The target is a DUF3024 domain-containing protein from Vibrio, and the binder is an antibody Fv.

Target sequence: MISELEWRRITKRAEELCHYRNESVPVAQGKACFDFGETHVVFSKAVFSVDSMHCSHMYDVAKLIFYKDKREWRLFVRRLSTNNEQPEWKPHTSTPRSQDPIQLIELIEKDKEECIWV

Starting Fv: VH: QVQLQQSGPRLVRPSQTLSLTCAISGDSISRGVDIWSWIRQSPSRGLEWLGRTLVFGFGLDDYAVSVKSRITVNPDTSRNQFTLQLNSVTPEDTALYYCARVRYRRNGQYYGFDYWGQGTLVTVSS VL: QSALTQPASVSGSPGQSITISCTGTSSDVGNLNYASWYQQHPDKAPKVLLYEVSKRPSGVSSRFSGSKSGNTASLTISGLQAEDQADYHCSSVASSGELVFGGGTKLTVL

Backbone model:
């Protein structure tokens, strides 16, 4: 089980990611946000309408899933299939897993391969 | 269960700053794309939206023109709350103040203000 | 000078249907696609009844319905009940992004 203290550490780091990205990237390109459940964290871009009051669409870009049996976190990114079917979650090619979820969040933030936020 | 609990002074003197706090329980202010607003109500003007924050939504925070020069709405994610500061108050600012939330779902469905605080009656007088 | 005009009061008898109007008085708020309706009992915070003109949140009775035509949104309450006696507020979004409320309508159930 993921402890309350570990969850606060994870959510604080996710908050920092969203804060820094939204501070430096125009929100017209989508507001970075996150959500979480019992065993996962999802990062998304939210597109707001011209009136700034209505979120017209959300695009999930990355998620972390905790596998209790393996005691590890796995990083998935959202990709369109080559035949234009529904987008699907695929493991991150260079860093698909870690025991430290903060390392994976830092990878999502840096996005060196430019494959997560775009 | 989500609850919005307000706190702050009920009497403020003219020219001072009105400060109110809205604390959230049962959910995180930081998650999703929630819009956190302050709304006030008076007999002469009815319900009046004052401003909003979209926590980490730089450029999307906004305020009503009538108060824009005097108002700040600030999130405090470490305490899971947000605040209203209204500077240079006059008796015209006497009202029942509410905090409220708008939440969107992944399909873009807009729910309006689905949770409201309990209200804080603020009187501005000498 | 409200940008949304509601009648100050409306009344009806138990079992009847009534309609409360909300009219945008300027081009800035005449787009009522985001019209919402709130019910407020005395000494209580408002409660959302309808959003996006006609959509009802979970737990709100199907007796409440909404529509729009031109620059006017309407809330219809069918089968009036004593507990429907309350204030009703409409809201919309101005072109500036500001949220605006109507002046409110007091519904009396006779």

The site has a helical flank from Glu15 to Val27, a stretch of sheet that includes Lys31 to Phe36, Phe48, Met58 and Asp60, and a loop carrying Met53, His54 and Cys55. Binder residues are marked HC or LC for the heavy or light chain, and unmarked residues are the target's. Numbering is sequential along each chain. All the structures and binding effects here are computed predictions, and none has been measured.

## Design 1

The edits are HC Ile35→Ala/Phe58→Trp/Tyr104→Phe. In the starting Fv, our parent, the isoleucine rests on Met53 and the phenylalanine on Asn22 and Glu23. The tyrosine lies against His54 and Cys55 and hydrogen-bonds to the backbone of Met53 and His54.

Carrying these edits, the binder is predicted to bind far worse than the parent. No reliable pose emerges. Shortening the isoleucine and removing the hydroxyl could both loosen the hold on the target's loop, though the tryptophan may share the blame.

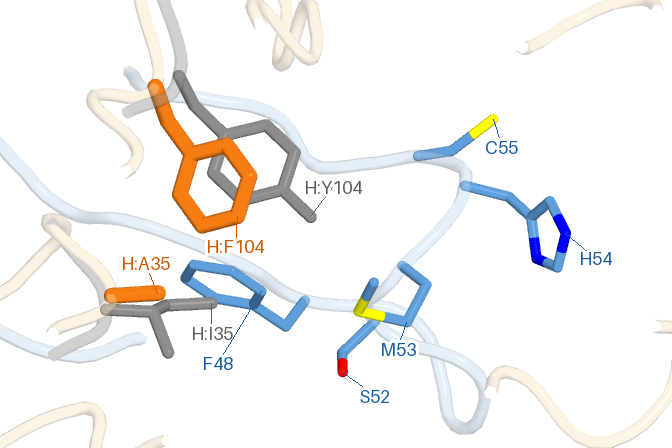
HC Tyr104→Phe/Ile35→Ala near Met53, His54 and Cys55, with old side chains gray, new ones orange and target residues blue. Here and below, any dashes link polar atoms that lie close in one sampled model; the text follows the consensus of the predictions, so the two can differ.

## Design 2

In HC Val33→Glu/Gly57→Thr/Phe58→Asn, the original valine sits among Cys33, Phe48, Cys55 and Met58. The glycine grazes Val27 and Lys31, and the phenylalanine covers Asn22 and Glu23.

What this set does, basically, is sharply reduce predicted binding, leaving the pose uncertain. A carboxylate in the valine's hydrophobic pocket is my first suspect, but the three effects cannot be separated.

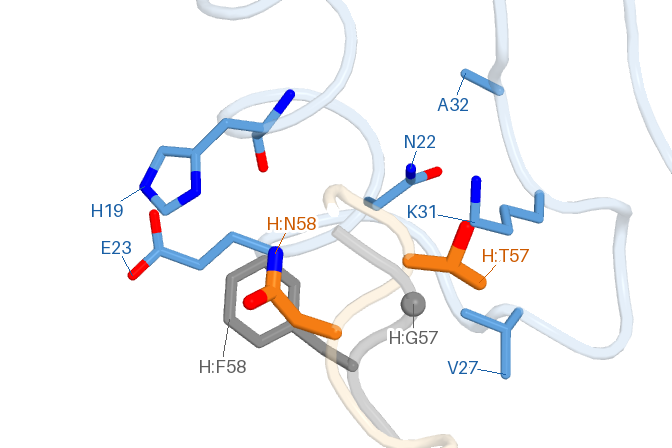
HC Phe58→Asn/Gly57→Thr, overlaid on the parent's pose, near Asn22, Glu23, Val27 and Lys31.

## Design 3

HC Gly57→Trp puts the largest side chain at a CDR-H2 position that only brushes Val27 and Lys31.

Introducing it lowers the predicted affinity, and the new contacts cannot be read with confidence. The loop may lack room for an indole, or it may need a backbone conformation that glycine adopts easily.

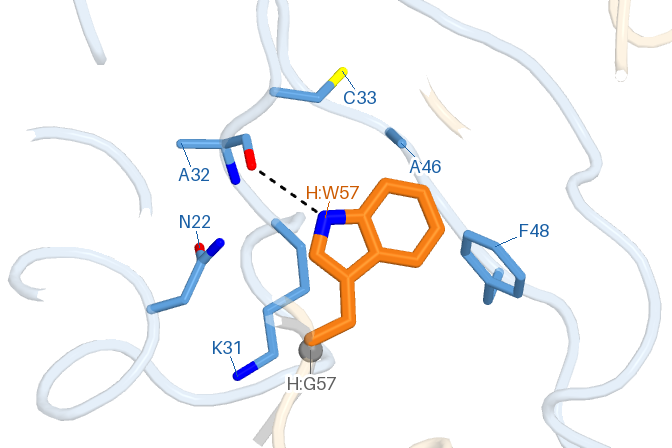
HC Gly57→Trp beside Asn22, Lys31 and Phe48.

## Design 4

LC Leu99→Phe exchanges a CDR-L3 leucine that leans on Met53 for an aromatic residue.

With phenylalanine there, the binder is expected to bind less well than the parent, and it has no dependable pose. Methionine often pairs well with aromatic rings, so I suspect the trouble is size or shape.

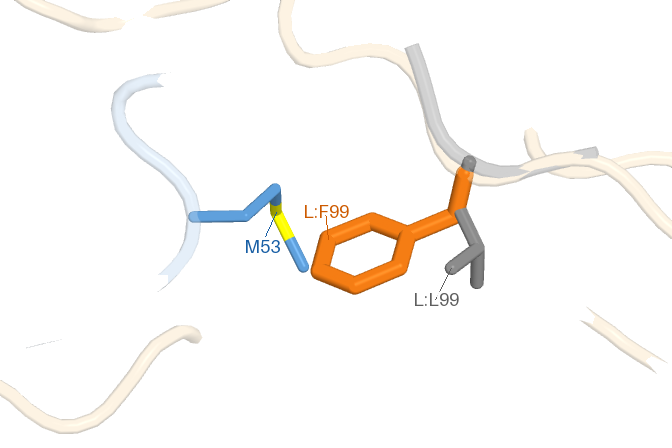
LC Leu99→Phe next to Met53, overlaid on the parent's pose.

## Design 5

HC Val33→Ile/Phe58→Pro/Tyr104→Phe alters each heavy-chain CDR. The valine occupies the pocket by Phe48 and Met58, the phenylalanine meets Asn22 and Glu23, and the tyrosine bonds to the backbone of Met53 and His54.

The computed effect is to reduce binding, with no clear placement of the Fv. Isoleucine may crowd the pocket, proline may distort CDR-H2, and the new phenylalanine has no hydroxyl to offer.

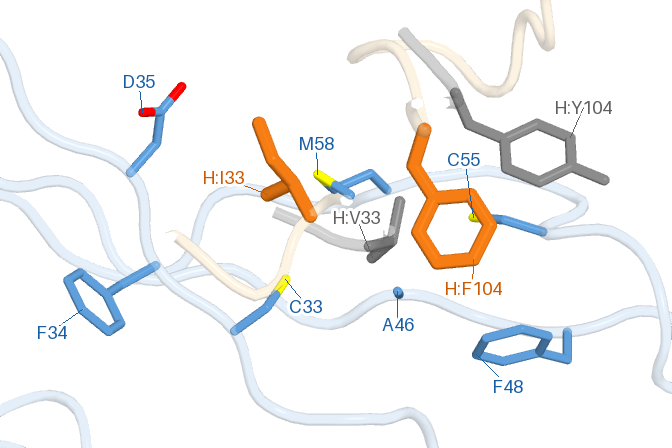
HC Tyr104→Phe/Val33→Ile among Cys33, Phe48, Cys55 and Met58.

## Design 6

Next is HC Ser30→Thr/Arg31→Glu/Arg105→Trp. The serine hydrogen-bonds to Glu15 and touches Phe34. HC Arg31 forms a salt bridge with Asp35 and lies on Phe36, while HC Arg105 just reaches Met58.

Introducing these edits greatly decreases the modelled affinity. There is no trustworthy pose to inspect, but the charge reversal opposite Asp35 plausibly turns attraction into repulsion.

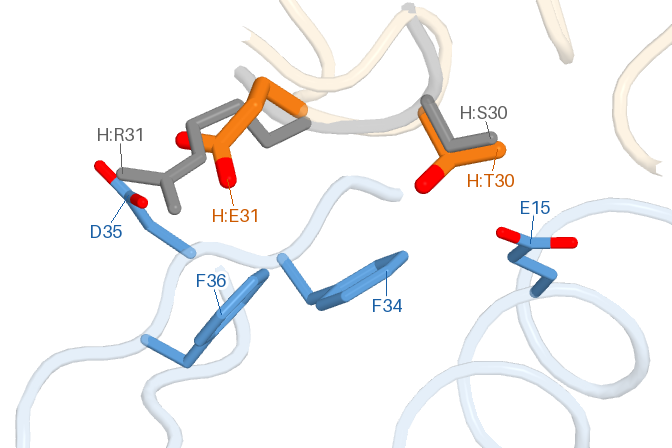
HC Arg31→Glu/Ser30→Thr on the parent's pose, with Glu15, Phe34, Asp35 and Phe36.

## Design 7

HC Gly32→Met/Phe56→Asn comes with LC Tyr34→Thr. The glycine makes a main-chain hydrogen bond with Phe34. The phenylalanine lies across Glu15, Cys18 and His19, its backbone bonded to Asn22, and the tyrosine rests against His54.

Carrying all three, the binder falls far below the parent in predicted binding, and its pose is unresolved. Sheet, helix and loop contacts are edited at once, so any of them could be responsible.

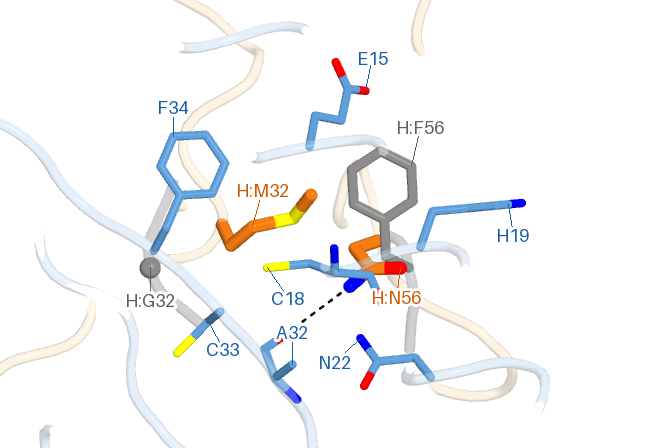
HC Phe56→Asn/Gly32→Met near Glu15, Cys18, His19 and Phe34.

## Design 8

In HC Ser30→Lys/Gly108→Val/Tyr110→Asn, the outgoing serine bonds to Glu15, the glycine skims Cys55 and Ser56, and the tyrosine presses on His54.

What the combination does is cut predicted binding severely. Lysine might in principle pair with Glu15, but no credible pose shows this. Losing a ring beside His54 or stiffening CDR-H3 could account for the drop.

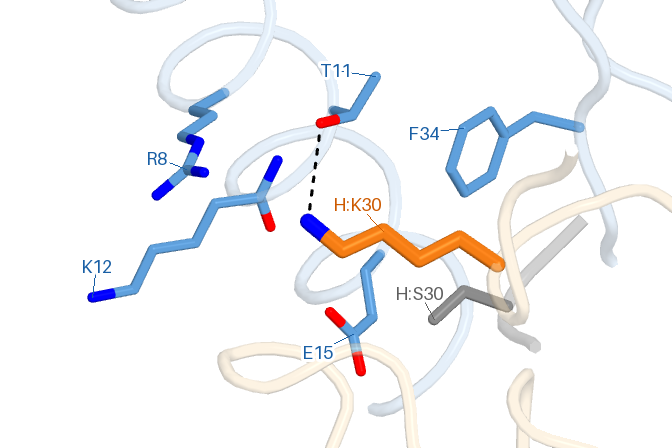
HC Ser30→Lys near Arg8, Thr11, Lys12 and Glu15.

## Design 9

HC Phe56→Arg is combined with LC Val93→Trp/Gly97→Met. The phenylalanine covers Glu15, Cys18 and His19. The valine contacts Asp51, Met53 and His54, and the glycine lightly touches the first two.

Introducing them decreases the expected affinity by a wide margin and leaves the pose in doubt. Arginine may be a poor substitute for a ring on the helix, and the two bulkier LC residues may crowd the target's loop.

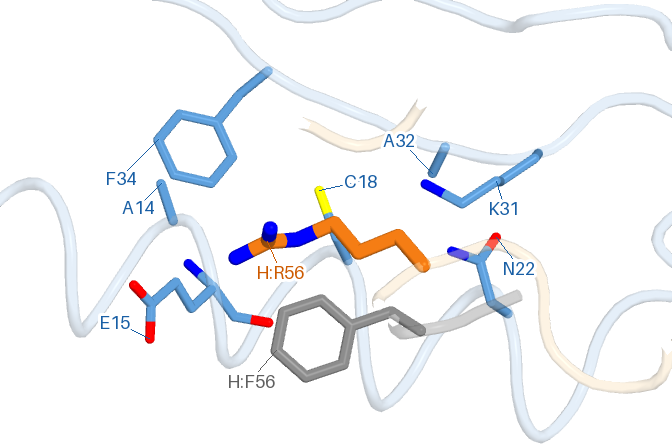
HC Phe56→Arg superposed on the parent's pose, near Glu15, Cys18 and Asn22.

## Design 10

HC Ser30→Asn/Arg52→Ile/Arg106→Tyr changes three polar partners. The serine bonds to Glu15. HC Arg52 bonds to the Ser52 backbone and touches Met53, while HC Arg106 lies on Met58 and pairs with Asp60.

So edited, the binder is predicted to be much weaker than the parent, with no settled pose. Isoleucine cannot replace the hydrogen bond, nor tyrosine the salt bridge, which may explain the loss.

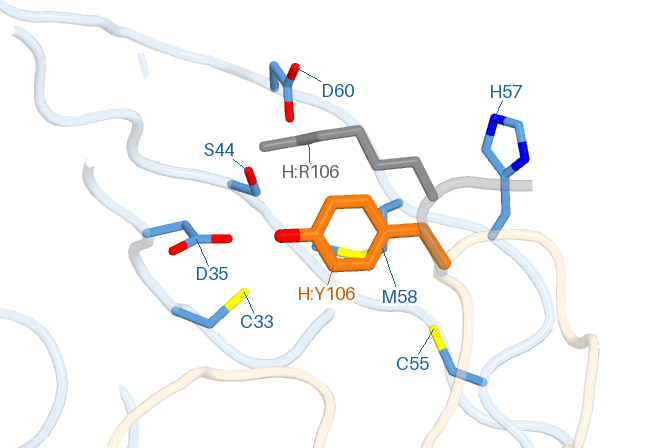
HC Arg106→Tyr on the parent's pose, near Asp35, Met58 and Asp60.

## Design 11

HC Arg105→Gln removes a positive charge from a CDR-H3 position that has only a glancing contact with Met58.

What this edit does is boost predicted binding, and the design becomes the parent. Glutamine is just as marginal against Met58, while HC Leu60 picks up Met53 elsewhere. These contacts hardly explain the gain; perhaps an arginine-rich loop holds its shape better with less internal repulsion.

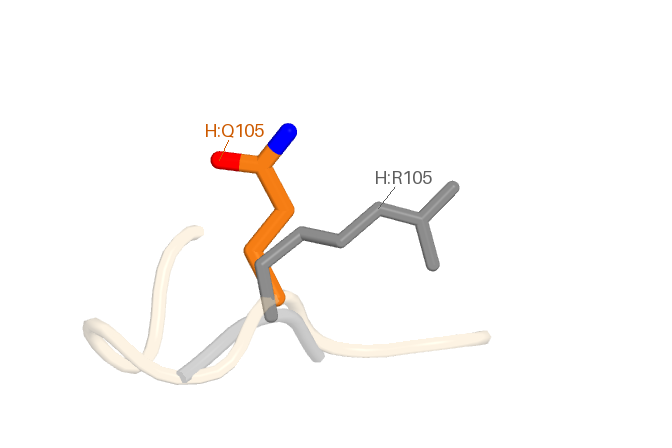
HC Arg105→Gln, with no target residue near enough to draw.

## Design 12

HC Gly57→Val adds a β-branched side chain where the parent's glycine grazes Lys31.

Introducing valine greatly lowers the computed affinity, and no convincing pose remains. Since the much larger tryptophan also hurts here, a backbone requirement for glycine seems a likelier reason than bulk alone.

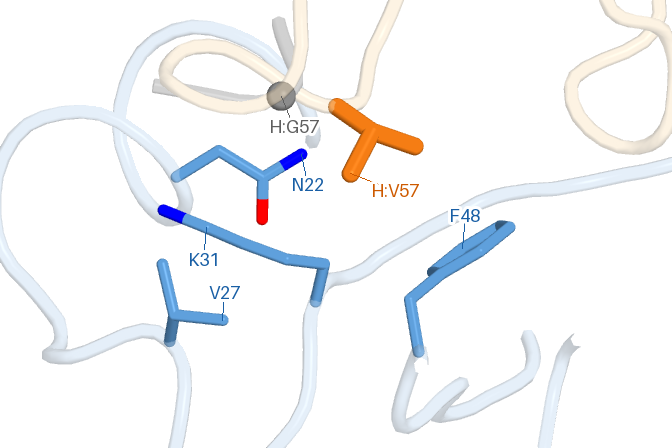
HC Gly57→Val near Asn22, Val27, Lys31 and Phe48.

## Design 13

HC Ser30→Met/Val102→Lys comes with LC Gly30→Arg. The serine hydrogen-bonds to Glu15, and the other two have no consistent contact with the target.

Carrying these edits, the binder improves on the parent in predicted binding and replaces it. Methionine gives up the hydrogen bond and spreads over Thr11, Glu15 and Phe34. The lysine just reaches His54, and the arginine finds no steady partner.

Elsewhere, HC Arg52 gains a bond to the Met53 backbone and HC Phe56 reaches Cys33 and Phe34, while CDR-H2 loses a bond to Lys31 and contacts with Glu23 and Val27. The interface seems to shift a little, and no single edit can be credited.

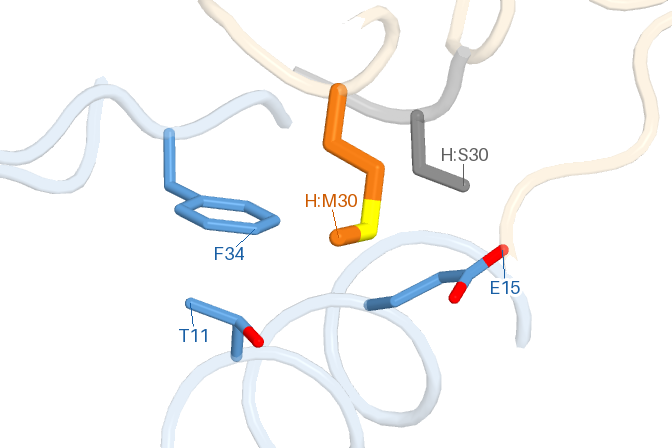
HC Ser30→Met with Thr11, Glu15 and Phe34.

## Design 14

HC Met30→Ser/Asp34→Asn/Asp114→Gly reverts the methionine lying on Thr11, Glu15 and Phe34, and removes two aspartates that make no lasting target contact.

The modelled effect is to strengthen binding, making this the new parent. Serine recovers its bond to Glu15. HC Phe58 regains Glu23 and adds a backbone bond to Lys31, and HC Leu60 returns to Val27. In exchange, HC Ser28 leaves Phe36, HC Phe56 leaves Cys33, and HC Arg52 loses its bond to Met53.

Shedding two negative charges may suit a site bearing Glu15, Glu23, Asp35 and Asp60, although neither aspartate edit is tested alone.

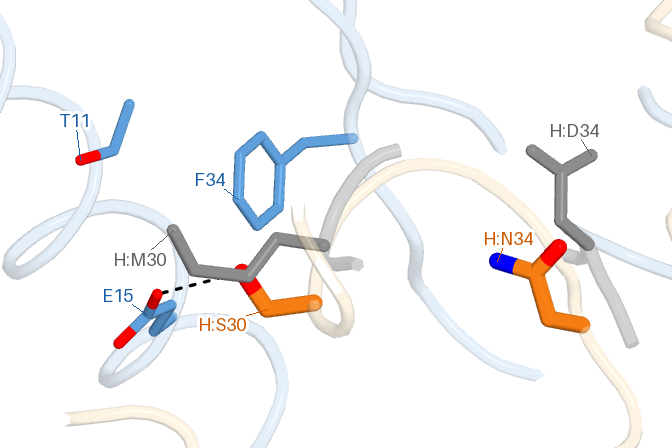
HC Met30→Ser/Asp34→Asn, shown with Thr11, Glu15 and Phe34.

## Design 15

HC Ser30→Leu changes only the serine that bonds to Glu15 and touches Phe34.

Introducing leucine leaves the predicted affinity about the same, so the parent stays. Leucine contacts Thr11, Glu15 and Phe34. HC Ser28 gains Phe36, and HC Phe56 gains Cys33 and Phe34, but HC Val33 loses Cys55 and both CDR-H2 phenylalanines lose His19. The new packing apparently offsets the lost hydrogen bond and contacts, which suggests a fairly tolerant position.

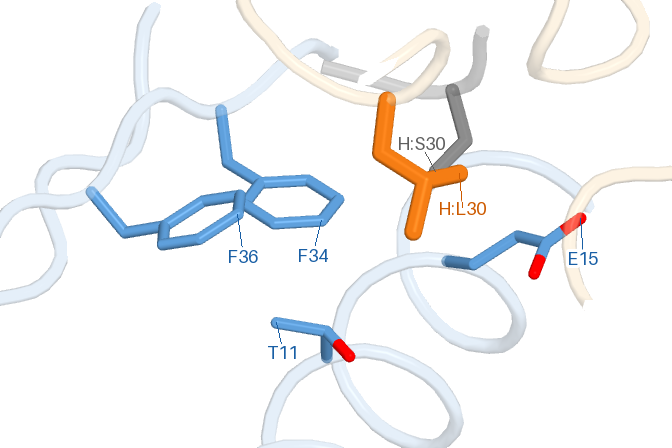
HC Ser30→Leu near Thr11, Glu15, Phe34 and Phe36.

## Design 16

HC Gly32→Val places a side chain where CDR-H1 pairs with Phe34, backbone to backbone.

Carrying valine, the binder is heavily impaired in predicted binding relative to the parent, and cannot be placed reliably. So close an approach of two main chains probably depends on glycine's small size or its conformational freedom.

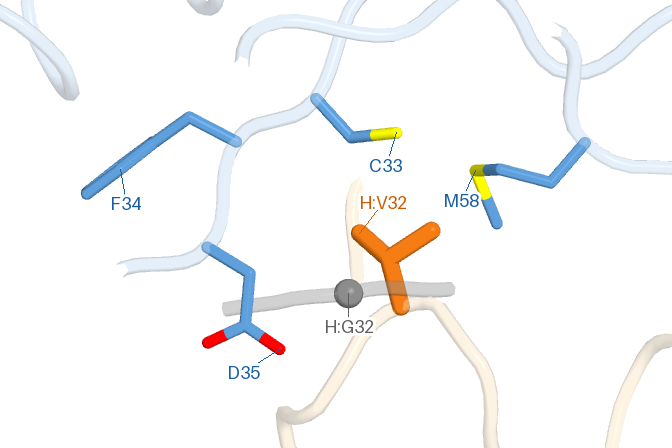
HC Gly32→Val beside Cys33, Phe34, Asp35 and Met58.

## Design 17

HC Leu60→Arg replaces a leucine nestled against Val27 and Phe48.

What arginine does here is reduce computed binding drastically, with no well-defined pose, so the leucine stays. A charged group probably pays a steep desolvation cost on this nonpolar patch, and nearby Lys31 may repel it.

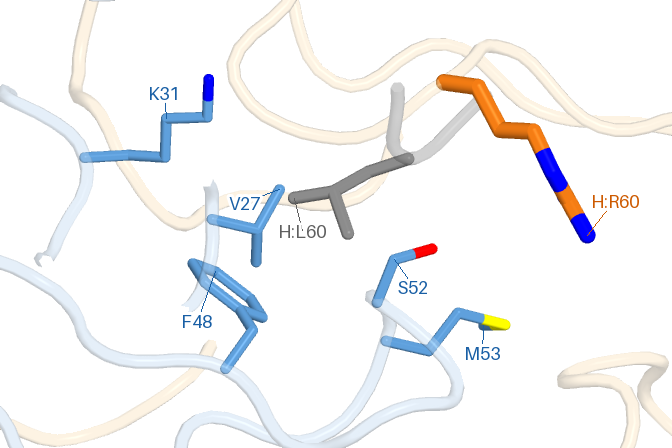
HC Leu60→Arg near Val27, Lys31 and Phe48.

## The resulting Fv

Design 14 is the best overall and is predicted to bind far better than the start. It carries HC Asp34→Asn/Val102→Lys/Arg105→Gln/Asp114→Gly and LC Gly30→Arg, and its interface is modelled with confidence.

Final Fv: VH: QVQLQQSGPRLVRPSQTLSLTCAISGDSISRGVNIWSWIRQSPSRGLEWLGRTLVFGFGLDDYAVSVKSRITVNPDTSRNQFTLQLNSVTPEDTALYYCARKRYQRNGQYYGFGYWGQGTLVTVSS VL: QSALTQPASVSGSPGQSITISCTGTSSDVRNLNYASWYQQHPDKAPKVLLYEVSKRPSGVSSRFSGSKSGNTASLTISGLQAEDQADYHCSSVASSGELVFGGGTKLTVL

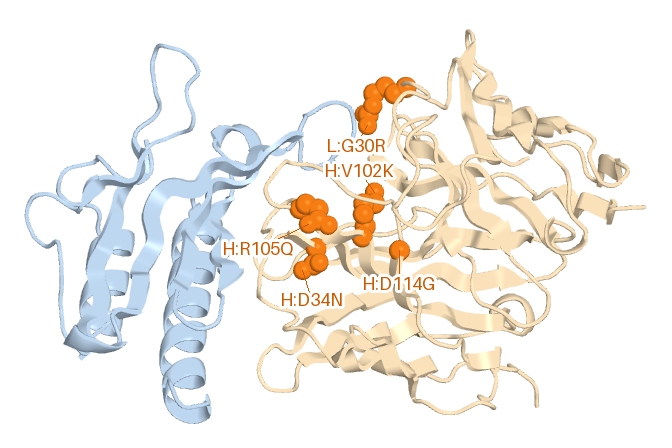
The whole final complex, with the target pale blue, the binder pale orange and side chains that differ from the start as orange spheres.

On the helical flank, the predictions favor aromatic rings at HC Phe56 and HC Phe58. Around Phe48 they favor the aliphatic side chains of HC Val33, HC Leu54 and HC Leu60. His54 is surrounded by HC Tyr104, HC Tyr110 and LC Tyr34, the first also supplying hydrogen bonds. The sheet's acids take arginines, with HC Arg31 and HC Arg103 on Asp35 and HC Arg106 on Asp60. Most of these preferences rest on modelled contacts and combined edits.

The single edits give the clearest warnings: the predictions disfavor replacing HC Gly32 or HC Gly57, putting arginine at HC Leu60, or enlarging LC Leu99 to phenylalanine. HC position 30, by contrast, accepts serine or leucine. Every retained edit lies at a position that began with little or no target contact, so what the predictions favor is keeping the contact residues and those two glycines while adjusting the charge around them, position by position.